Side-chain swaps in a minibinder against a ferredoxin subunit

The starting design is a helical minibinder of 93 residues that lays helices 3 and 5 against its target, the ferredoxin subunit of a non-heme iron oxygenase from Myxococcota. All structures and outcomes here are computed predictions, and none comes from an experiment.

Target: MDLAEPAAIEGLAPGAPVDRPTVRQALRRARPGCVVPARLGRRPVALVVLPDGSAYAVDDRCPHDGGPLSSGFVDGGALVCDRHGWEVDVCTGRCPLRPGAGVASRRVR

Starting binder: MSLRERLEEILEELERVIREPDSLEALKEVVEKMKDVVKYASDEIRELFRRFEEKFERNFGSDFENLDEDDKKANIRMFAYLGRRIIRLFLAQ

This is the structural model for those sequences.
């Protein structure tokens, strides 16, 4: 059931992801300031739309614990993991508080 | 102090925690203030705060003290971000 659109705070949502749209499909539904799960081919990505409307496909694997970044939230250009709060700079994929850690990030809009 | 002024003060406190996320006690103090004001909120906001509290209790249980200092700070800052998002929604309603 895909009715898990909770009250508007990502990171506090109840549902589990079941299905991964392509980046193109997800871009049609995504709103500025949010993150949604998506895929590039077979690769799971966190699709992030920044407040300015630019969009990035970020590898959906937190460098801390390997869990999905797409279950987190976006704040001020950072994608924040909802498990232990690791932050990834959306544009670069780097973790500013953890030099040497990061994930791939690719601008897609 | 009006409800709006109380919410704005809570936002300022959350923003201070975001900038300096080095005290779980500072975060706990602002969460208690949030708890007091959310009783005046819509059902939507109260449900978001309930989920926030549930996550808070899970993350700041006994395992928290075993985290390294950077992970402790990341956890504290995450909850300050989440709290700010709740209060911003409250102010917008």
């Amino acid at each position: 059931m895909d009715l898990a659109e909770p009250a508007a705070i990502e990171g506090l949502a109840p549902g589990a992801p079941v299905d991964r749209p392509t980046v193109r499909q997800a871009l049609r539904r995504a709103r500025p300031g949010c993150v949604v799960p998506a895929r590039l081919g077979r690769r799971p990505v966190a699709l992030v739309v920044l407040p300015d409307g630019s969009a990035y496909a970020v590898d959906d694997r937190c460098p801390h614990d390997g869990g999905p970044l797409s279950s987190g939230f976006v704040d001020g250009g950072a994608l924040v993991c909802d498990r232990h709060g690791w932050e990834v700079d959306v544009c670069t994929g780097r973790c500013p508080l953890r030099p040497g850690a990061g994930v791939a990030s690719r601008r897609v809009r | 102090m009006s409800l709006r002024e109380r919410l704005e003060e809570i936002l300022e406190e959350l923003e201070r925690v975001i900038r300096e996320p080095d005290s779980l006690e500072a975060l706990k103090e602002v969460v208690e203030k949030m708890k007091d004001v959310v009783k005046y909120a819509s059902d939507e906001i109260r449900e978001l705060f309930r989920r926030f509290e549930e996550k808070f209790e899970r993350n700041f249980g006994s395992d928290f003290e075993n985290l390294d200092e950077d992970d402790k700070k990341a956890n504290i800052r995450m909850f300050a971000y989440l709290g700010r998002r709740i209060i911003r929604l409250f102010l917008a309603q």

Helix 5 crosses the target's strands around Phe73 and Gly85, with its arginines facing the target's Glu10, Asp75 and Glu87. Helix 3 rests on the target loop from Ala7 to Pro14 and reaches across to the target's Asp82 and Arg83. Each round applies swaps to the reference, meaning the best binder so far, and is judged against it.

1. D70F+Y81K is predicted to bind much more tightly. The binder's Asp70 only grazed the target, whereas Phe70 lies against the target's Arg98. Lys81 keeps the old tyrosine's contact with the target's Phe73 and forms salt bridges to Asp75 and Glu87, while the binder's Arg77 lets go of Glu87. A positive charge between acidic groups makes chemical sense, though this round cannot divide the credit. Both swaps enter the reference.

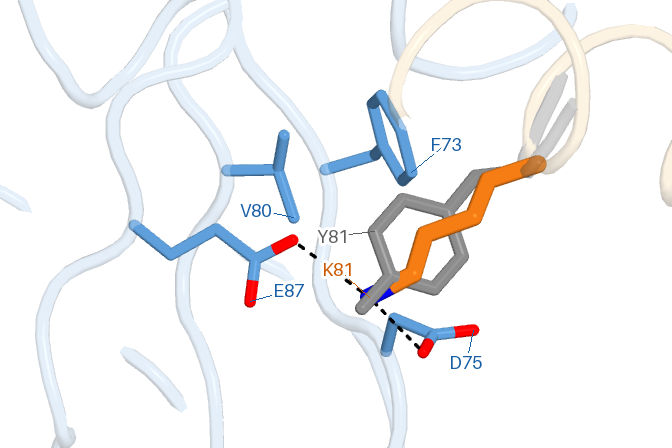
Y81K near the target's Phe73, Asp75, Val80 and Glu87, with the old side chain gray, the new one orange and target residues blue. Here and below, any dashes link polar atoms that lie close in one sampled model; a bond that most other predictions lack is treated as absent in the text.

2. L48D+N75T is predicted to improve binding, and both swaps are kept. In helix 3, Asp48 holds on to the target's Ile9 but gives up the leucine's contacts with Ala7 and Leu12. In helix 5, Thr75 hardly reaches the target's His84, where asparagine packed. The binder's Asp71 gains a hydrogen bond to the target's His64, but polar links from binder Asn59 and Asp68 disappear, so the contacts do not readily explain the gain.

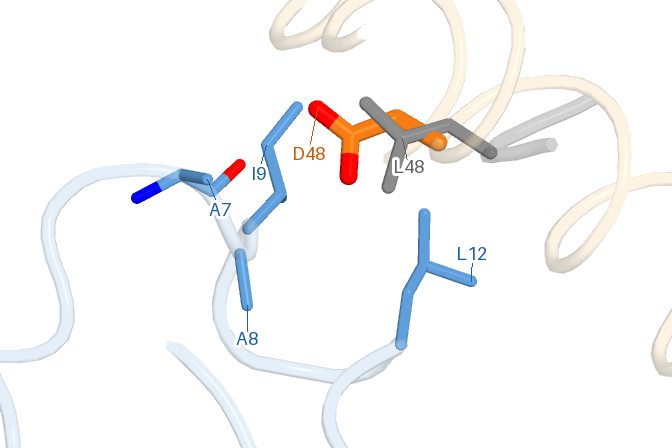
L48D beside the target's Ala7, Ala8, Ile9 and Leu12.

3. F70I+R85Y is predicted to impair binding severely. The binder's Arg85 packed on the target's Ile9 and Phe73, paired with Glu10 and hydrogen-bonded to the Val74 backbone; tyrosine keeps none of this. Ile70 touches only the target's Leu97, where phenylalanine in the reference also covers Trp86 and Arg98. The binder shifts, and helix 3 loses contacts with the target's Ile9 to Pro14 loop.

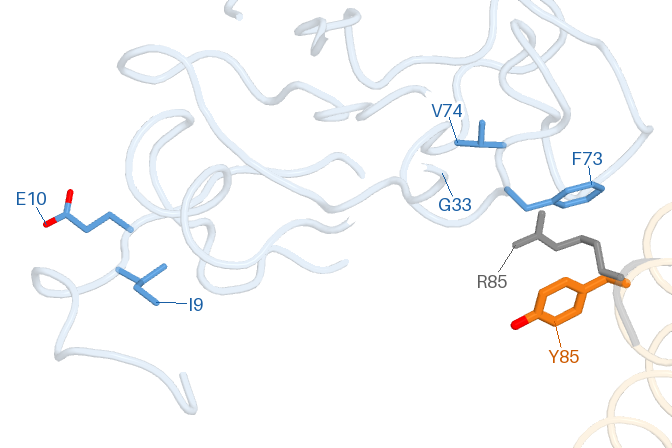
R85Y with the target's Ile9, Glu10, Phe73 and Val74.

4. F70S+M78W is predicted to destabilize the complex greatly. Ser70 makes no lasting contact. The binder's Met78 sat centrally among the target's Phe73, Val80, Asp82, Arg83 and Gly85, while tryptophan meets only the stretch from Arg83 to Gly85. Its rigid rings may not fit where a flexible chain does, and the binder moves.

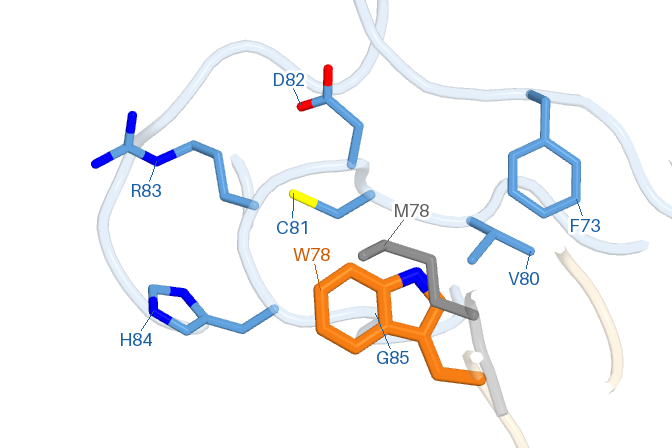
M78W among the target's Phe73, Val80 and Asp82 to Gly85.

5. With K55V+L82Q, the binder is predicted to bind far more weakly. Lys55 in helix 3 engaged both the backbone and the carboxylate of the target's Asp82, which a short, uncharged valine cannot do. Gln82 in helix 5 retains the target's Phe73 but loses the leucine's packing on Gly11 and Leu12. A polar amide probably suits that greasy patch poorly.

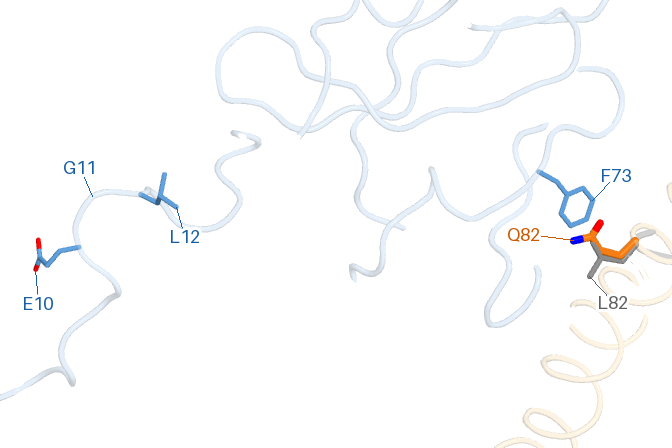
L82Q facing the target's Gly11, Leu12 and Phe73.

6. E44D+R84Y is predicted to weaken binding. Binder position 44 has no steady target contact with either acid, whereas tyrosine at 84 removes the arginine's salt bridge to the target's Asp75. That lost charge pair is the likelier cause.

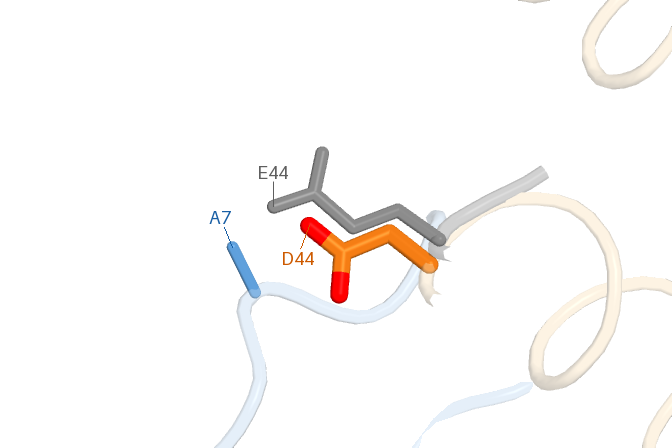
E44D near the target's Ala7.

7. F52L+A74S leaves predicted binding about the same, and the reference stays. The binder's Leu52 no longer reaches the target's Leu12, while Ser74 packs on the target's Gly85 as alanine did. The binder's Asp68 and Asp71 gain salt bridges to the target's Arg98. Either the Phe52 contact matters little or its loss is offset.

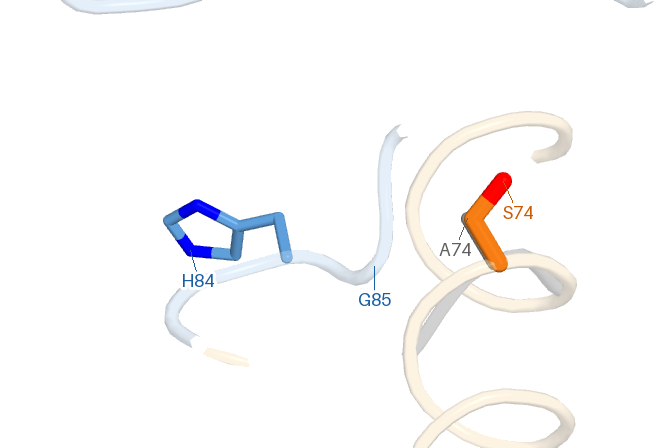
A74S against the target's His84 and Gly85.

8. D71E+R84F is predicted to impair binding heavily. The binder's Asp71 hydrogen-bonded to the target's His64 and Trp86, but the longer glutamate keeps only His64. Phe84 cannot pair with the target's Asp75 and finds no other stable partner. Either loss could contribute.

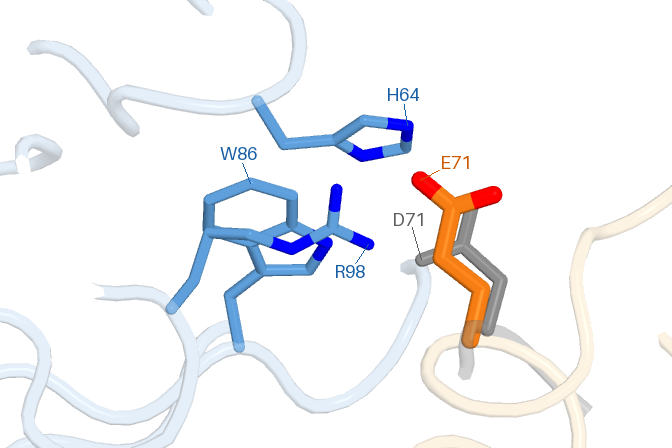
D71E with the target's His64, Trp86 and Arg98.

9. R51W+L82H is predicted to bind more weakly. The binder's Arg51 lay along the target's Leu12 and Pro14, and tryptophan settles on neither. His82, like glutamine earlier, keeps the target's Phe73 but drops Gly11 and Leu12, again suggesting that this spot prefers an aliphatic side chain. The binder shifts, loosening other helix 3 contacts.

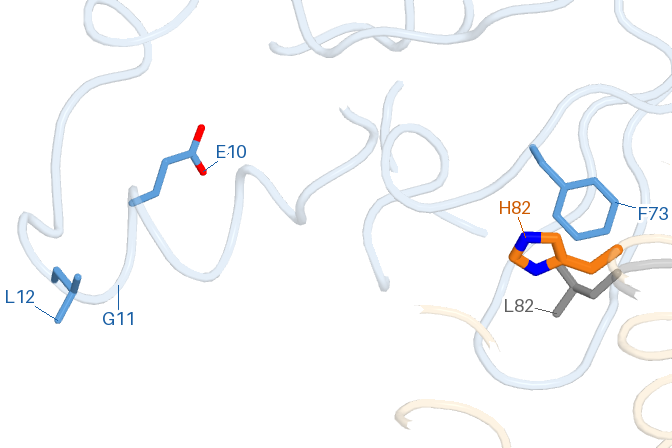
L82H beside the target's Gly11, Leu12 and Phe73.

10. L67I+L89E is predicted to destabilize the complex. In a binder loop, Ile67 only brushes the target's His84, which leucine packed against. In helix 5, Glu89 abandons the target's Ile9, plausibly because a carboxylate is a poor partner for hydrocarbon. The binder moves, and its Asp48 and Arg51 lose their contacts too.

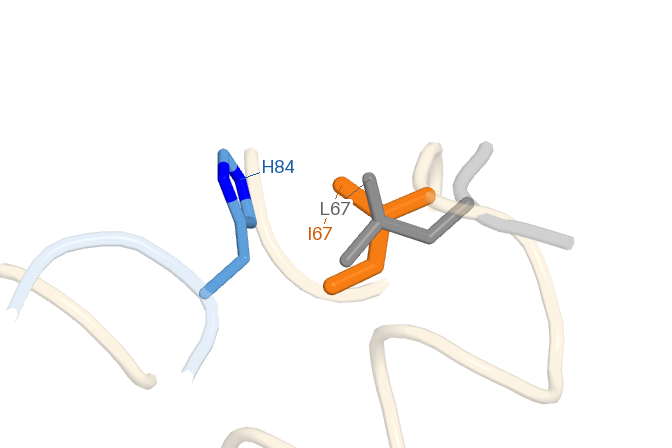
L67I next to the target's His84.

11. R85K+I86L makes little difference to predicted binding and is not carried forward. The binder's Lys85 loses the salt bridge to the target's Glu10 but preserves the packing on Ile9 and Phe73 and the hydrogen bond to the Val74 backbone. Leu86 packs on the target's Ile9, which isoleucine only skimmed. The Glu10 pairing thus looks dispensable, at least in this combination.

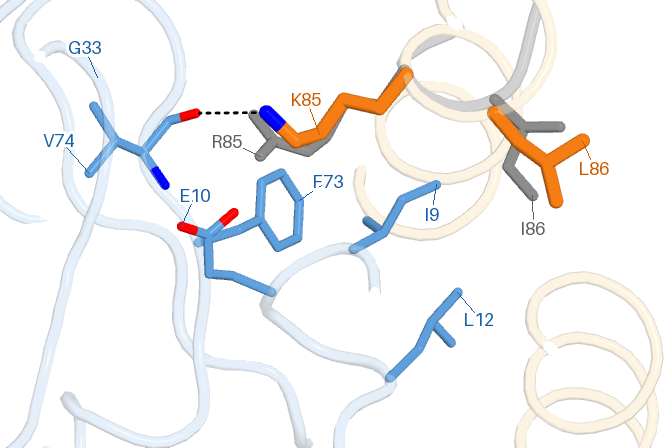
R85K+I86L with the target's Ile9, Glu10, Leu12, Phe73 and Val74.

12. D48G+F70E is predicted to bind about as tightly as the reference, which is retained. The binder's Gly48 scarcely meets the target's Ile9, and Glu70 gives up the ring's packing and merely grazes the target's Arg98. A new salt bridge from binder Asp71 to that arginine may compensate, although it also appeared in round 4. Phe70 is apparently not essential.

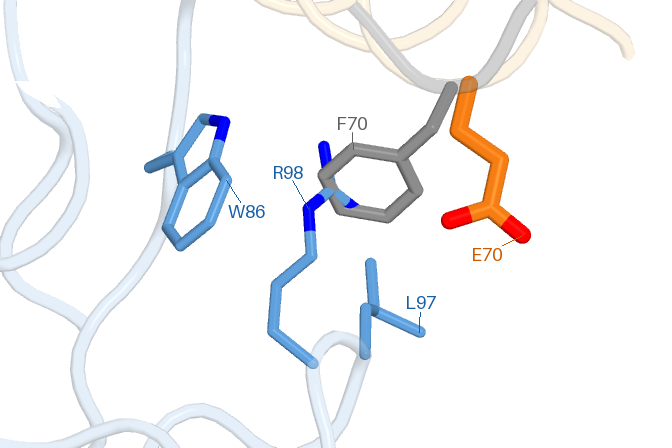
F70E near the target's Trp86, Leu97 and Arg98.

13. K81Y+R85K is predicted to bind much more weakly. Restoring the binder's Tyr81 brings back packing on the target's Val80 and a hydrogen bond to Glu87, but removes the lysine's salt bridges to Asp75 and Glu87. Lys85 behaves as in round 11, where it was tolerated. Suspicion therefore falls on position 81, where charge seems worth more than aromatic bulk.

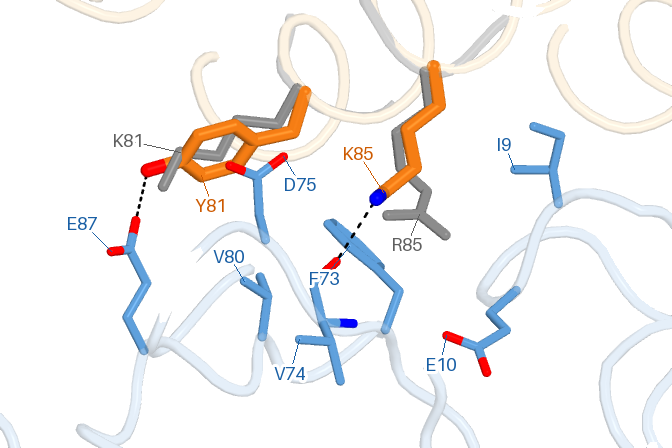
K81Y+R85K with the target's Ile9, Glu10, Phe73, Asp75, Val80 and Glu87.

14. D71T+M78H is predicted to impair binding drastically. The model cannot place this binder reliably, so there are no new contacts to read. The swaps remove the carboxylate that bonded to the target's His64 and Trp86, along with the methionine that packed between its Phe73 and Gly85.

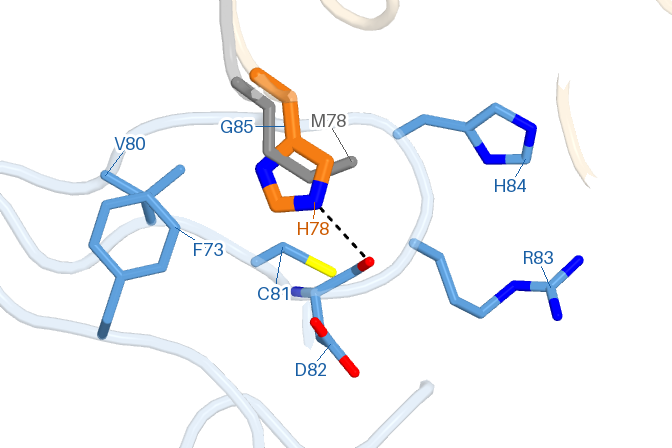
M78H with the target's Phe73, Val80 and Asp82 to Gly85.

15. For D71E+R84Q, the prediction is far weaker binding. The binder's Glu71 again keeps the target's His64 and loses Trp86, and neutral Gln84 fails to hold the target's Asp75. Being long and polar does not appear to be enough at 84, though the accompanying swap clouds that reading.

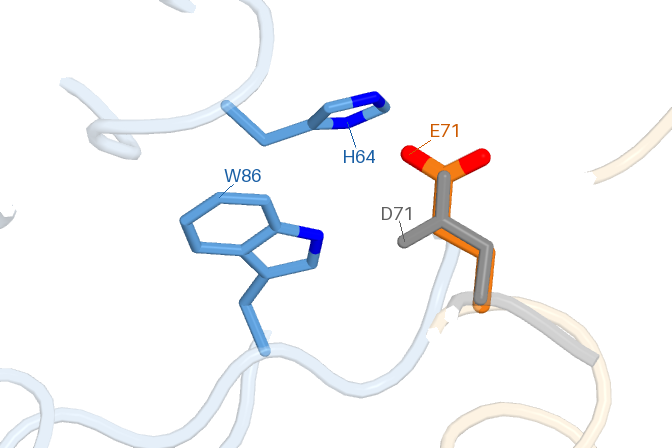
D71E between the target's His64 and Trp86.

16. K55R+D71E is predicted to destabilize the complex sharply. The binder's Arg55 keeps the salt bridge to the target's Asp82 but loses the lysine's packing and backbone hydrogen bond. Glu71 once more misses the target's Trp86, and the binder shifts. Glutamate at 71 has now fared badly with different partners, suggesting that the shorter reach of aspartate matters.

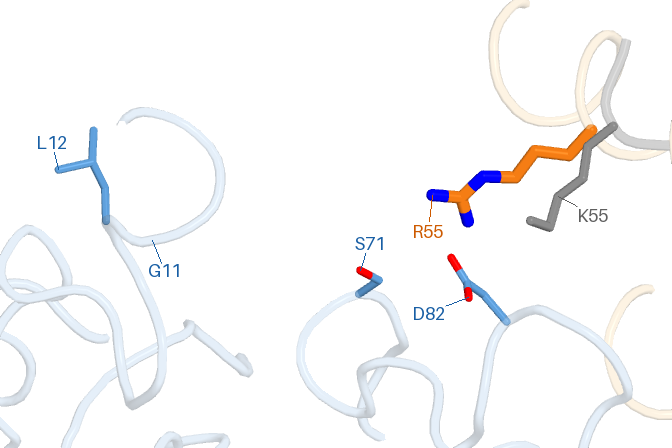
K55R with the target's Gly11, Leu12, Ser71 and Asp82.

17. M78L+R85H is predicted to bind far more weakly, and the complex has no trustworthy arrangement. Branched leucine may fit the target surface around Phe73 less well than methionine, and histidine may be too short to reach the target's Val74 backbone as arginine did. Both explanations are conjecture.

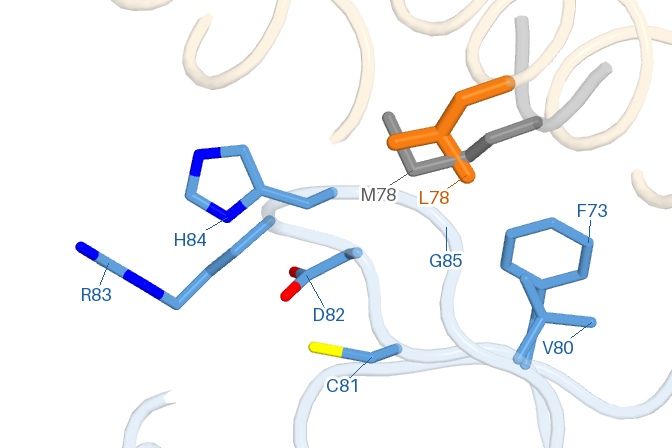
M78L with the target's Phe73, Val80 and Asp82 to Gly85.

18. R51I+F70I is predicted to impair binding greatly. The binder's Ile51 loses the target's Leu12 and Pro14, and Ile70 keeps Arg98 without Trp86 or Leu97. The binder shifts and helix 3 sheds further contacts. Since round 12 tolerated losing Phe70, position 51 is a suspect, but isoleucine at 70 may bring its own cost.

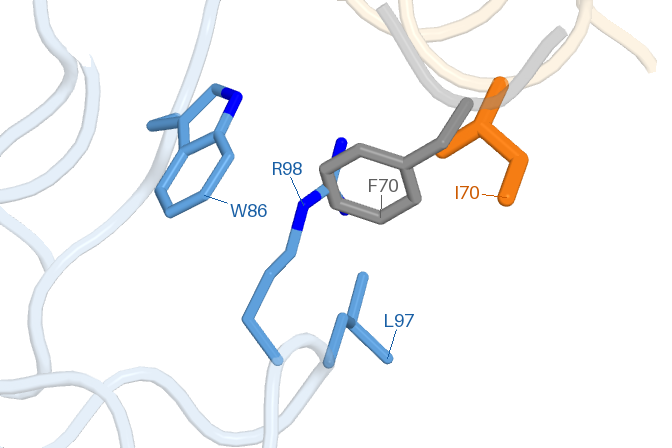
F70I beside the target's Trp86, Leu97 and Arg98.

19. F52I+R84F is predicted to weaken binding by a large margin. The binder's Ile52 leaves the target's Leu12, Phe84 forfeits the salt bridge to the target's Asp75, and the binder moves. Losing the Leu12 contact was tolerated in round 7, which points toward position 84, although isoleucine need not behave like leucine.

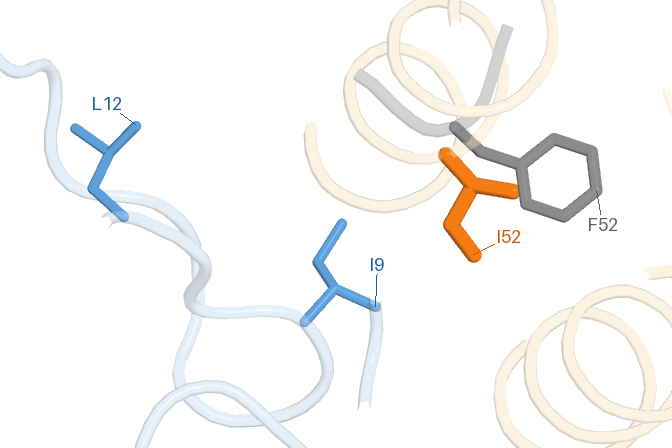
F52I near the target's Ile9 and Leu12.

The best design overall is the round 2 reference, carrying L48D+D70F+N75T+Y81K. It is predicted to bind much more tightly than the start, with a confidently modelled interface.

Final binder: MSLRERLEEILEELERVIREPDSLEALKEVVEKMKDVVKYASDEIREDFRRFEEKFERNFGSDFENLDEFDKKATIRMFAKLGRRIIRLFLAQ

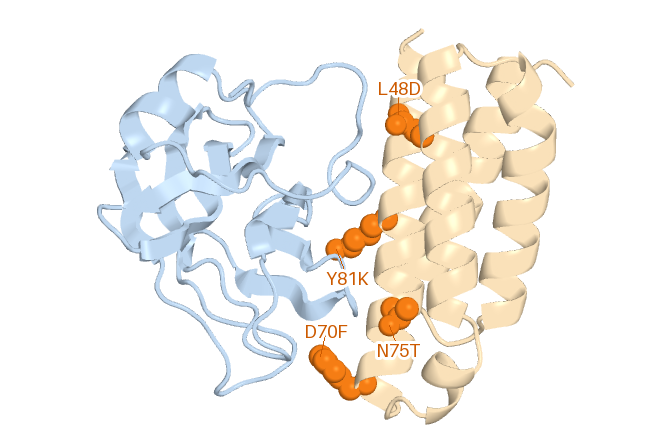
The whole final complex, with the target pale blue, the binder pale orange and side chains that differ from the start shown as orange spheres.

Swaps were only tested in pairs, so advice on single positions is inference. The predictions favor a helix 5 with positive charge facing the target's acidic strands: Lys81 between the target's Asp75 and Glu87, and Arg84 on Asp75. Binder position 85 suits arginine or lysine, whose long chains lie on the target's Ile9 and Phe73 and bond to the Val74 backbone. They also favor flexible Met78 in the center, Leu82 and Leu89 on the target's hydrophobic patch of Ile9, Leu12 and Phe73, and short Asp71 linking the target's His64 and Trp86. On helix 3, the preferred residues are Arg51 along the target's Leu12 and Pro14, and Lys55 on its Asp82.

Binder positions 48, 52, 70, 74 and 86 each accept at least one alternative with little predicted change. The predictions argue against rings at 78, 81, 84 or 85, polar side chains at 82 or 89, lengthening Asp71, and removing the charge at 84.